The target is a sensor histidine kinase from Bradyrhizobium, and the sequence used here may be one domain of it. The site lies across several strands and the loops that adjoin them.

Target sequence: MRPIAIRVSCDEIAVKSSQAASVGLIVNELVTNAFKYAFPEGRPGVVEVEVRKRNEKVVITVRDDGIGCPTEAKSGLGTRLINLMVAQMQGGMTRAPMAQGCEVKVVVVIES

The binder is an antibody Fv, with this starting sequence: VH: QVQLQQSDAELVKPGASVKISCKASGYTFTKYLMHWAKQKPEQGLEWIGYIGPGNGDTKYNEKFKGKATLTADKSSSTAYMQLNSLTSEDSAVYFCKRNGLVHWGQGTTLTVSS VL: DIQMTQSPASLSVSVGETVTITCRASENIGYFLAWYQQKQGKSPQLLVYAADILEDGVPSRFSGSGSGTQYSLKINSLQSEDFGSYYCQHDYGSPWTFGGGTRLEIK

The predicted pose of the binder on its target:
Amino acid sequence: MRPIAIRVSCDEIAVKSSQAASVGLIVNELVTNAFKYAFPEGRPGVVEVEVRKRNEKVVITVRDDGIGCPTEAKSGLGTRLINLMVAQMQGGMTRAPMAQGCEVKVVVVIES
Amino acid sequence: QVQLQQSDAELVKPGASVKISCKASGYTFTKYLMHWAKQKPEQGLEWIGYIGPGNGDTKYNEKFKGKATLTADKSSSTAYMQLNSLTSEDSAVYFCKRNGLVHWGQGTTLTVSS
Amino acid sequence: DIQMTQSPASLSVSVGETVTITCRASENIGYFLAWYQQKQGKSPQLLVYAADILEDGVPSRFSGSGSGTQYSLKINSLQSEDFGSYYCQHDYGSPWTFGGGTRLEIK
């Protein structure tokens, strides 16, 4: 088994408990997806997580240095769950290729 | 501190080729795609393509295939764009840009004159 | 490819006025919209990302808004240093595309 390091940079976020749970689930599913798809065959690497609160929005960024972004055909149940939660929070999600690995960004709207 | 330092302005004749450099510092060069964009005077920005500096993978805007060739040298942390068969339509400012929203090179002015 | 339609192409305004620049995407871009300011002879500088989040160091007289396919940049009480060109860009997917730009000139 080879190590996968996780690095987290997170703003202090004051939100209702139900929204905090949803943000936490989104982050957890994004990180889980990086572990599933970025590091096959015990490949080691790094996952970076940034969570920023600005105004009425939370911007979540998850990057890995793995093998690149999965295709839509390889998207699993976790990706569909993320899309549903993001849609319920009136947000958006995008994936971008990196020089190595993948970056997923999620923007969601929160109530103050 | 991320910096992208581009080579000096070029004045060239039609039909020639030019190679514009973009030296990166302040970050791990191979971790981020390097994009290139063209801006003609008094016009908007056009995306040319990107290169993955670690593996050399490229993607081009179809408009620039055959015109632009993107390369990178990991040892010097420098990305390059070669422009071939220059015409007056290639006169523009060319920017390198690290993947993301923030970091641009200062631009390289290319003037193609007869 | 996602097309970005930016308007107006130019504005002639006085210091102290309020300006609104708009950007329409050809499809829903989910708040993944950035605004840049570009001074003549310089590279673009990020003002706003995620539709309405100000980049650090950007004066609060700048504000972004919008969702879906319609986005705006507002500049309250223009200062002399605000004159220049402005561009929107989506970062929803690949390839990036830019609005055609807005030239903001002193009346």

Binder residues are marked HC for the heavy chain or LC for the light chain, and are numbered sequentially along each. Every structure and binding outcome here comes from prediction, not from measurement. Each variant is built from, and compared with, the best design so far, called the parent sequence.

## Variant 1

Q: What is LC I53T likely to do to binding?

A: Likely diminish it greatly. In CDR-L2, LC I53 rests against target R54. Threonine is smaller and more polar, so it may cover the hydrocarbon stem of that arginine less well. The variant cannot be placed reliably on the target, leaving its contacts unknown, and the swap is dropped.

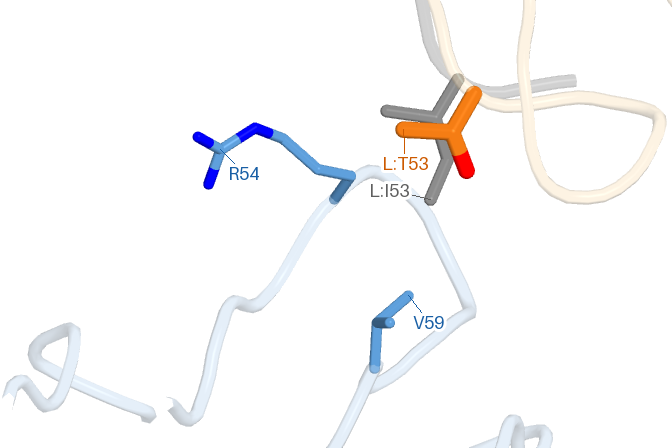
LC I53T laid onto the parent pose near target R54 and V59, with the old side chain gray, the new one orange and target residues blue. Dashes in these pictures mark polar contacts in a single prediction; a bond that most other predictions lack is treated as absent in the text.

## Variant 2

Q: Does the LC Y92E variant bind more tightly than the parent sequence does?

A: No, it is predicted to bind far less tightly. LC Y92, in CDR-L3, hydrogen bonds through its backbone to target T94. Glutamate has the same backbone atoms, yet no dependable complex emerges, so that bond alone does not explain the loss. Tyrosine stays.

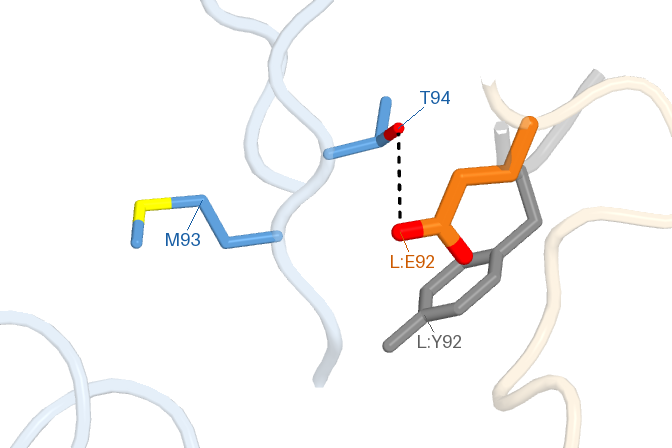
LC Y92E beside target M93 and T94.

## Variant 3

Q: With HC T30S and HC Y50L, is binding tightened or loosened?

A: Loosened, by the look of the prediction. HC T30 in CDR-H1 only grazes target A99, as HC Y50 in CDR-H2 does target P97, and the variant's position on the target is uncertain. Aromatic rings often pair well with proline, so losing the tyrosine may matter, but neither swap is tested alone. Both are discarded.

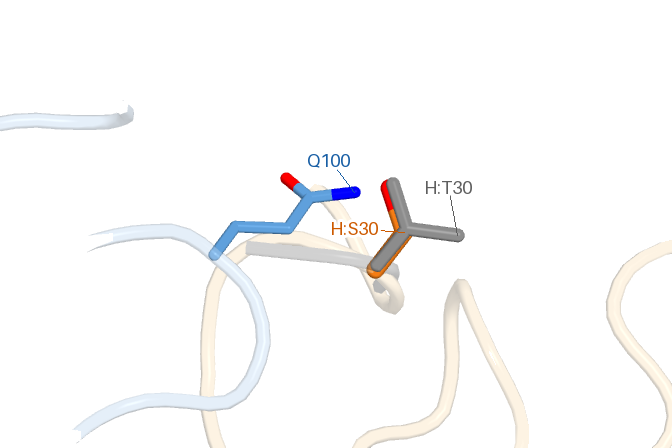
HC T30S near target Q100.

## Variant 4

Q: Does the HC L33V variant hold on to the target more tightly?

A: Seemingly yes, as modelled. In CDR-H1, valine sits against target P97, M98 and A99, just as leucine does. The gains appear nearby: HC K31 forms backbone-to-backbone hydrogen bonds with target A99 and Q100, and HC N99 bonds to the backbone of target P97. A shorter hydrophobic side chain may let this target loop settle closer. HC L33V joins the parent sequence.

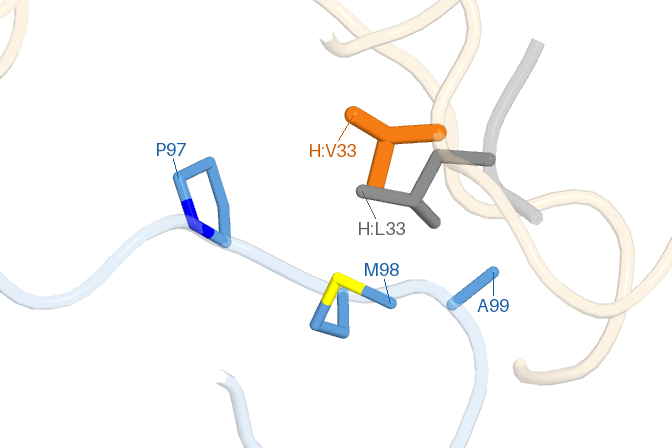
HC L33V with target P97, M98 and A99.

## Variant 5

Q: How does LC I53W alter the way the binder recognises the target?

A: Predicted recognition improves. Where isoleucine leans only on target R54, tryptophan spreads over target R52, K53, R54, K57 and V59 and hydrogen bonds to the R54 backbone. The backbones of LC A50 and LC L54 also gain bonds to target K57 and R54, respectively. The broad indole ring probably suits the long stems and positive charges of this basic patch. LC I53W is carried forward.

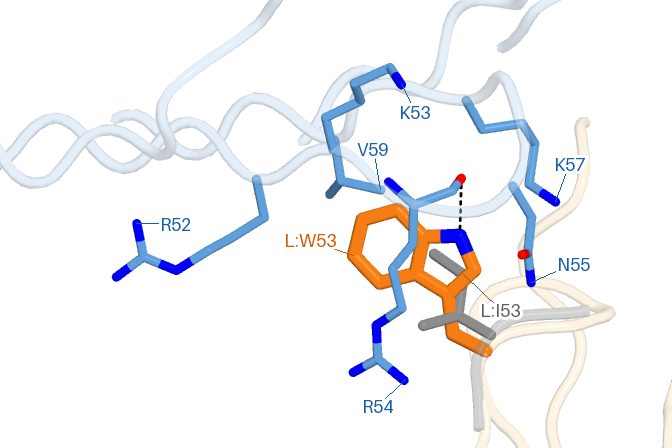
LC I53W among target R52, K53, R54, K57 and V59.

## Variant 6

Q: What is LC Y31F likely to do to binding?

A: It is expected to diminish it sharply. LC Y31, in CDR-L1, lies against target K57, V107 and V109. With phenylalanine, the binder shifts and the ring meets target R7 instead. Only a hydroxyl is removed, which suggests that this polar tip helps position the ring. LC Y31 does bond to the target Q90 backbone in the starting design, but that bond is not evident in the current parent, so the cause is unsettled. Tyrosine is retained.

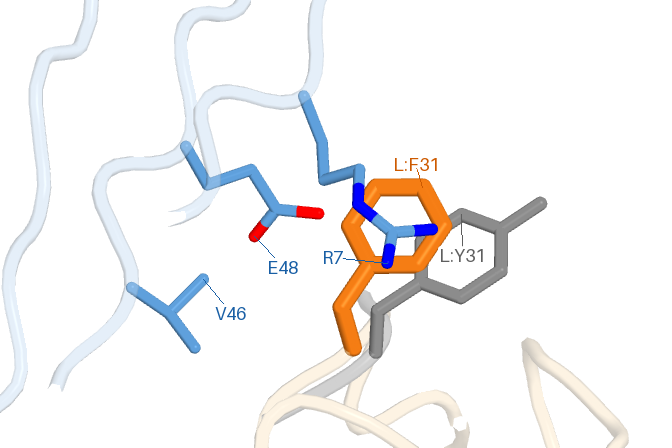
LC Y31F near target R7, V46 and E48, with the parent binder laid onto the new pose.

## Variant 7

Q: Does the variant with HC N99Y and LC Y92F bind more tightly than the parent sequence?

A: No, less tightly, according to the prediction. In CDR-H3, HC N99Y trades a hydrogen bond to the target P97 backbone for packing against target A96. LC F92 keeps the backbone bond to target T94. Elsewhere, HC N55 gains a bond to the target M98 backbone and LC W96 meets target P97, while HC K31 loses its bond to target A99. The lost bonds may outweigh the gains, though the blame cannot be assigned to either swap. Neither is kept.

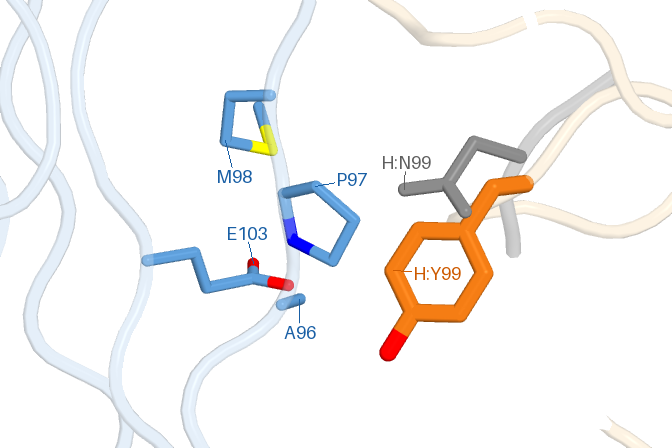
HC N99Y beside target A96, P97, M98 and E103.

## Variant 8

Q: With LC W53T, is binding tightened or loosened?

A: Loosened a great deal, as computed. The swap removes the ring that spans target R52, K53, R54, K57 and V59, and no trustworthy bound arrangement remains. Threonine has now fared badly in place of both isoleucine and tryptophan, suggesting a need for nonpolar bulk here. The parent sequence stands.

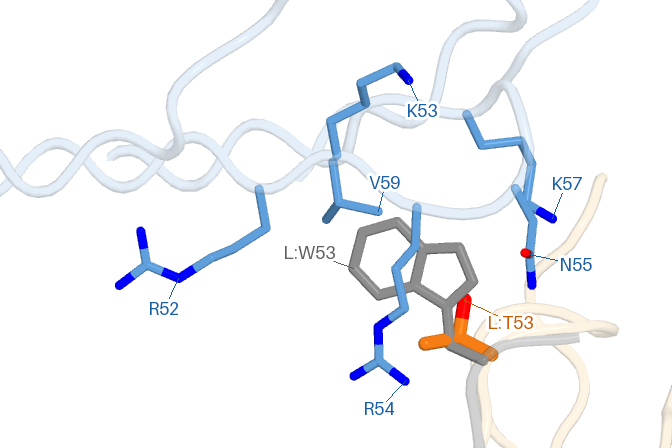
LC W53T laid onto the parent pose by target R52, K53, R54, K57 and V59.

## Variant 9

Q: Does the HC G52L variant hold on to the target more tightly?

A: Seemingly not; its predicted grip loosens severely. HC G52, in CDR-H2, just brushes target A99. Leucine may crowd the target loop or disturb a backbone shape that glycine allows, but the variant's placement is too uncertain to tell. Glycine stays.

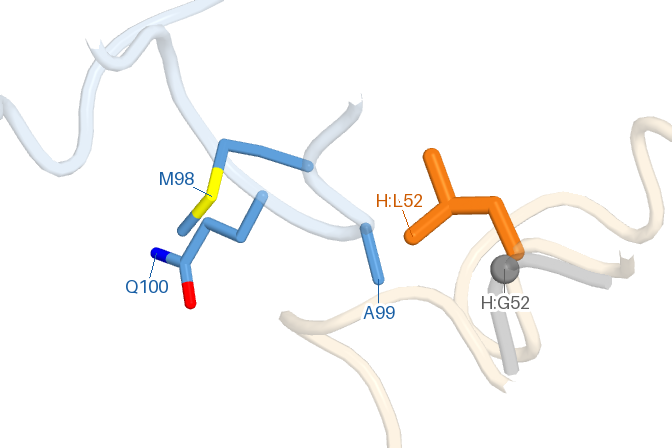
HC G52L laid onto the parent pose near target M98, A99 and Q100.

## Variant 10

Q: How do LC G30N and LC A50I alter the way the binder recognises the target?

A: Modelled recognition improves. In CDR-L1, LC G30 skims target G91, G92 and V107, whereas asparagine nestles against the two glycines. In CDR-L2, LC A50 offers a backbone bond to target K57, whereas isoleucine presses against target K57, V59 and V107. HC N55 also gains a bond to the target M98 backbone, while LC F32 leaves target M93. Filling space over exposed glycines and hydrophobic valines plausibly helps, but the credit belongs to the pair. Both swaps enter the parent sequence.

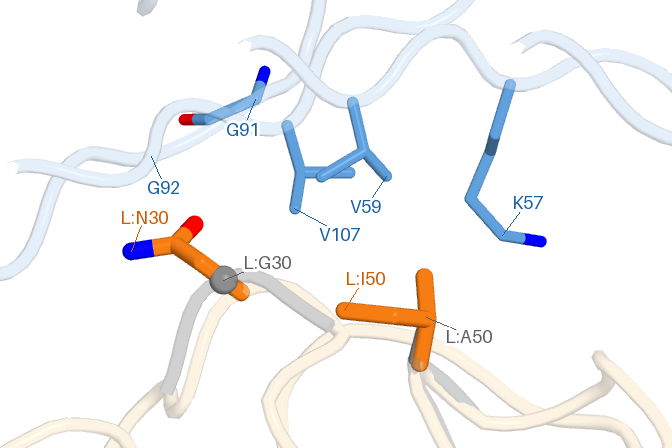
LC A50I and LC G30N with target K57, V59, G91, G92 and V107.

## Variant 11

Q: What are HC P53I and LC Y49R likely to do to binding?

A: Likely little or nothing. HC position 53, in CDR-H2, hardly reaches target A99 as either proline or isoleucine. Framework residue LC Y49 grazes target R54, and its arginine replacement finds no lasting partner. HC V33 loses its packing with target A99 and HC N55 its bond to target M98, at no clear net cost. Both swapped positions seem peripheral, and the parent sequence is unchanged.

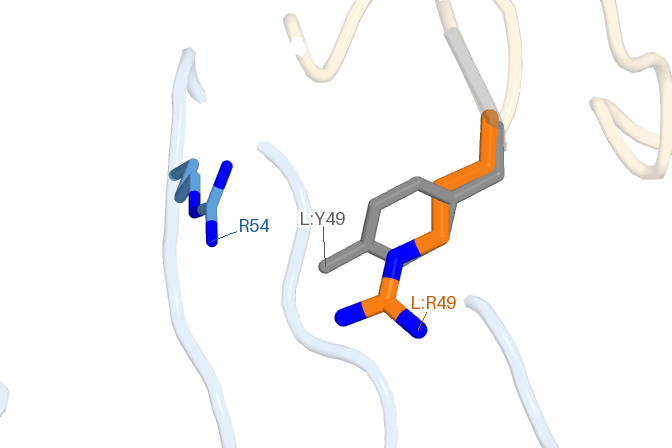
LC Y49R near target R54.

## Variant 12

Q: Does the variant with LC I50A and LC W53S bind more tightly than the parent sequence?

A: No, its computed binding is much weaker. Alanine only skims target K57 and V59, where isoleucine covers both and V107. Serine retains just target R54 from the tryptophan's wide footprint. LC Y49 now packs against and bonds to that arginine, but LC L54 loses its bond to it, and HC K31 no longer rests on target Q100. Together the swaps probably strip too much bulk from CDR-L2, and both are set aside.

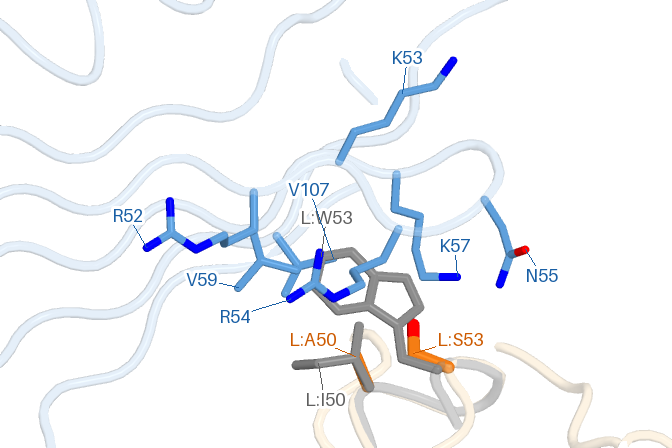
LC W53S and LC I50A with target R52, R54, K57, V59 and V107.

## Variant 13

Q: With LC F32Y and LC D91Y, is binding tightened or loosened?

A: Markedly loosened, the prediction suggests. LC F32, in CDR-L1, lies on target G92, T94, K105 and V107. Tyrosine still packs against the last three and adds hydrogen bonds to the backbones of target G92, K105 and V107. LC position 91, in CDR-L3, scarcely meets target T94 either way. However, the binder shifts, losing the HC K31 bond to target Q100 and the packing of HC Y32 with target M98 and LC I50 with target V107. Added bulk at either position could be responsible, and neither swap is kept.

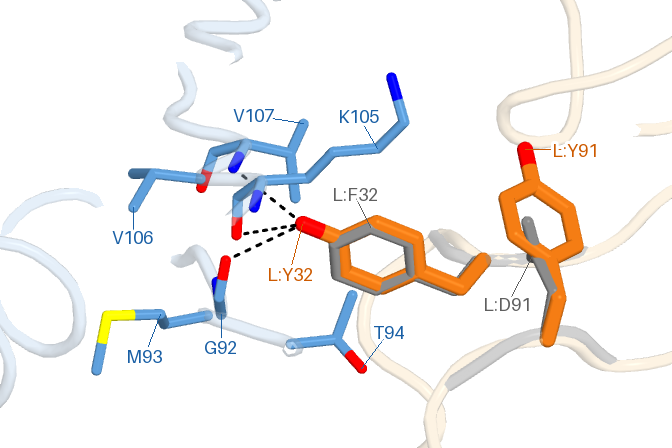
LC F32Y and LC D91Y beside target G92, T94, K105 and V107.

## Variant 14

Q: Does the LC Y92D variant hold on to the target more tightly?

A: Seemingly not; its modelled grip stays similar. Aspartate gives up the backbone bond to target T94 for a faint touch. LC F32 regains target M93, while HC K31 loses packing with target Q100 and HC N99 loses its bond to target P97. The tyrosine thus appears dispensable in this parent sequence, although it stays. Glutamate fared much worse in an earlier parent, and the contacts do not reveal whether side-chain length or the intervening swaps make the difference.

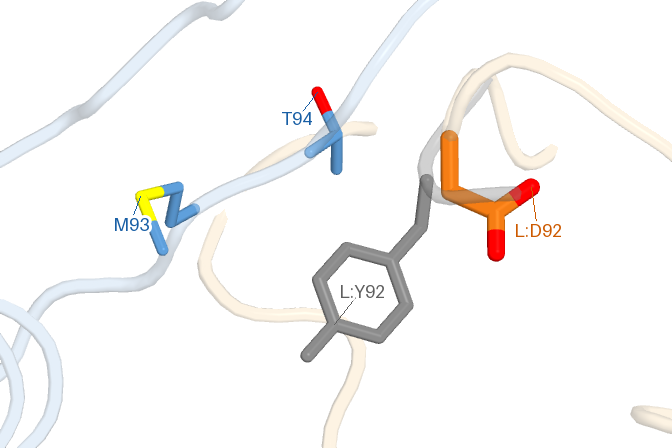
LC Y92D beside target M93 and T94.

## Variant 15

Q: How does LC F32R alter the way the binder recognises the target?

A: Predicted recognition worsens greatly. Phenylalanine's seat on target G92, T94, K105 and V107 is given up as the binder moves, and arginine bonds to the backbones of target D64 and Q100. The bonds from HC N55 to target M98 and LC Y92 to target T94 disappear. A flexible, positive side chain is probably a poor match for a partly hydrophobic patch that includes a lysine. Phenylalanine remains.

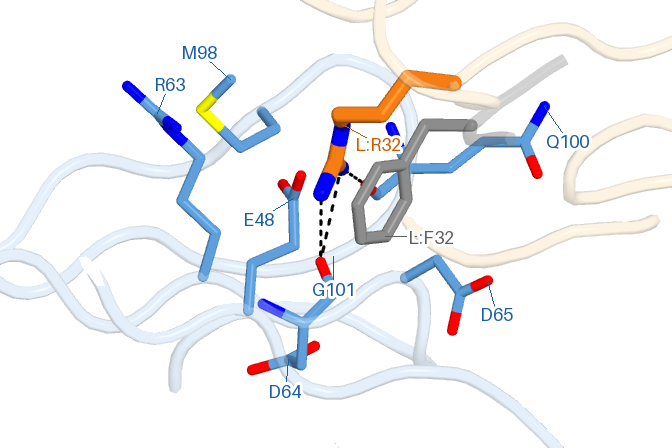
LC F32R near target D64 and Q100, with the parent binder laid onto the new pose.

## Variant 16

Q: What is LC L54W likely to do to binding?

A: Likely nothing much. This CDR-L2 position bonds to target R54 through its backbone with either side chain. Tryptophan adds packing against that arginine, while HC N55 loses its bond to target M98. With LC W53 already covering target R54, another ring may have little to add. The swap is not carried forward.

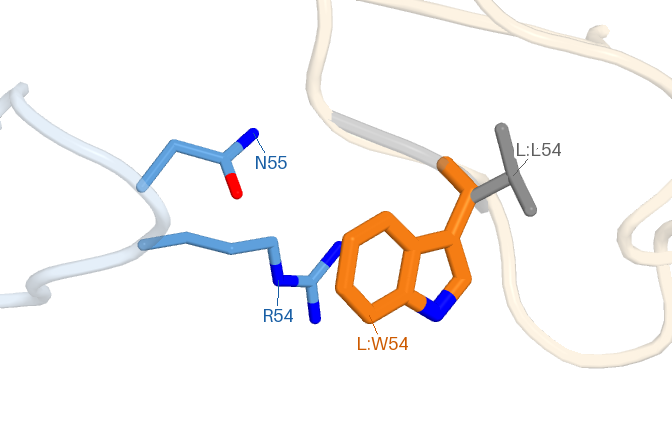
LC L54W next to target R54 and N55.

## Variant 17

Q: Does the LC D52Y variant bind more tightly than the parent sequence does?

A: No, it is expected to bind far less tightly. LC D52, in CDR-L2, forms a salt bridge with target K57 and a hydrogen bond with target N55, despite lying near the negative target E56. Tyrosine yields no reliable complex. Losing the charge pair, or adding a bulky ring, presumably costs more than any relief from repulsion. Aspartate is retained.

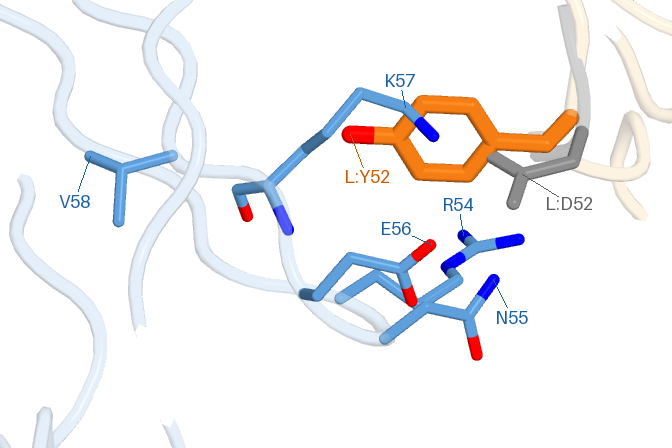
LC D52Y laid onto the parent pose near target N55, E56 and K57.

## Variant 18

Q: With HC N55S, is binding tightened or loosened?

A: Seemingly neither, as computed. HC N55, in CDR-H2, bonds to the backbones of target M98 and A99 and rests against the latter. Serine makes no consistent contact, and HC K31 also loses its hold on target A99 and Q100. The contacts do not explain why these losses cost so little. The parent sequence stands.

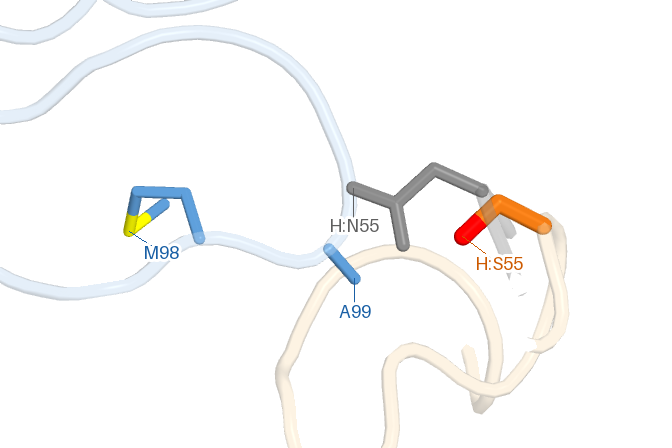
HC N55S beside target M98 and A99.

## The resulting design

The best design carries HC L33V, LC G30N, LC A50I and LC I53W. It is predicted to bind far better than the starting design, and its interface is modelled with confidence.

Final sequence: VH: QVQLQQSDAELVKPGASVKISCKASGYTFTKYVMHWAKQKPEQGLEWIGYIGPGNGDTKYNEKFKGKATLTADKSSSTAYMQLNSLTSEDSAVYFCKRNGLVHWGQGTTLTVSS VL: DIQMTQSPASLSVSVGETVTITCRASENINYFLAWYQQKQGKSPQLLVYIADWLEDGVPSRFSGSGSGTQYSLKINSLQSEDFGSYYCQHDYGSPWTFGGGTRLEIK

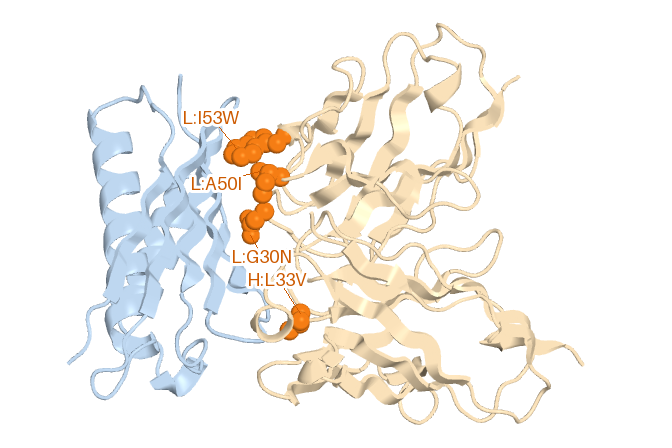
The whole final complex, with the target pale blue, the binder pale orange and side chains that differ from the start as orange spheres.

## What this target wants

The predictions favor a light chain that covers the target's strands with aromatic and hydrophobic side chains. That means tryptophan at LC 53 over the basic patch around target R54, tyrosine at LC 31 and phenylalanine at LC 32 around target V107, and isoleucine at LC 50 together with asparagine at LC 30. Aspartate at LC 52 supplies a countercharge to target K57. Against the target loop from P97 to Q100, they favor compact residues: valine at HC 33 and glycine at HC 52. LC 54 and HC 55 appear more forgiving.

They disfavor small polar residues at LC 53, phenylalanine at LC 31, arginine at LC 32, and bulky replacements at LC 52 or HC 52. Glutamate at LC 92 also fares poorly, at least in the starting design. Overall, the predictions favor a closer fit within the existing pose, since every variant seen to shift the binder fares far worse, even when it gains hydrogen bonds.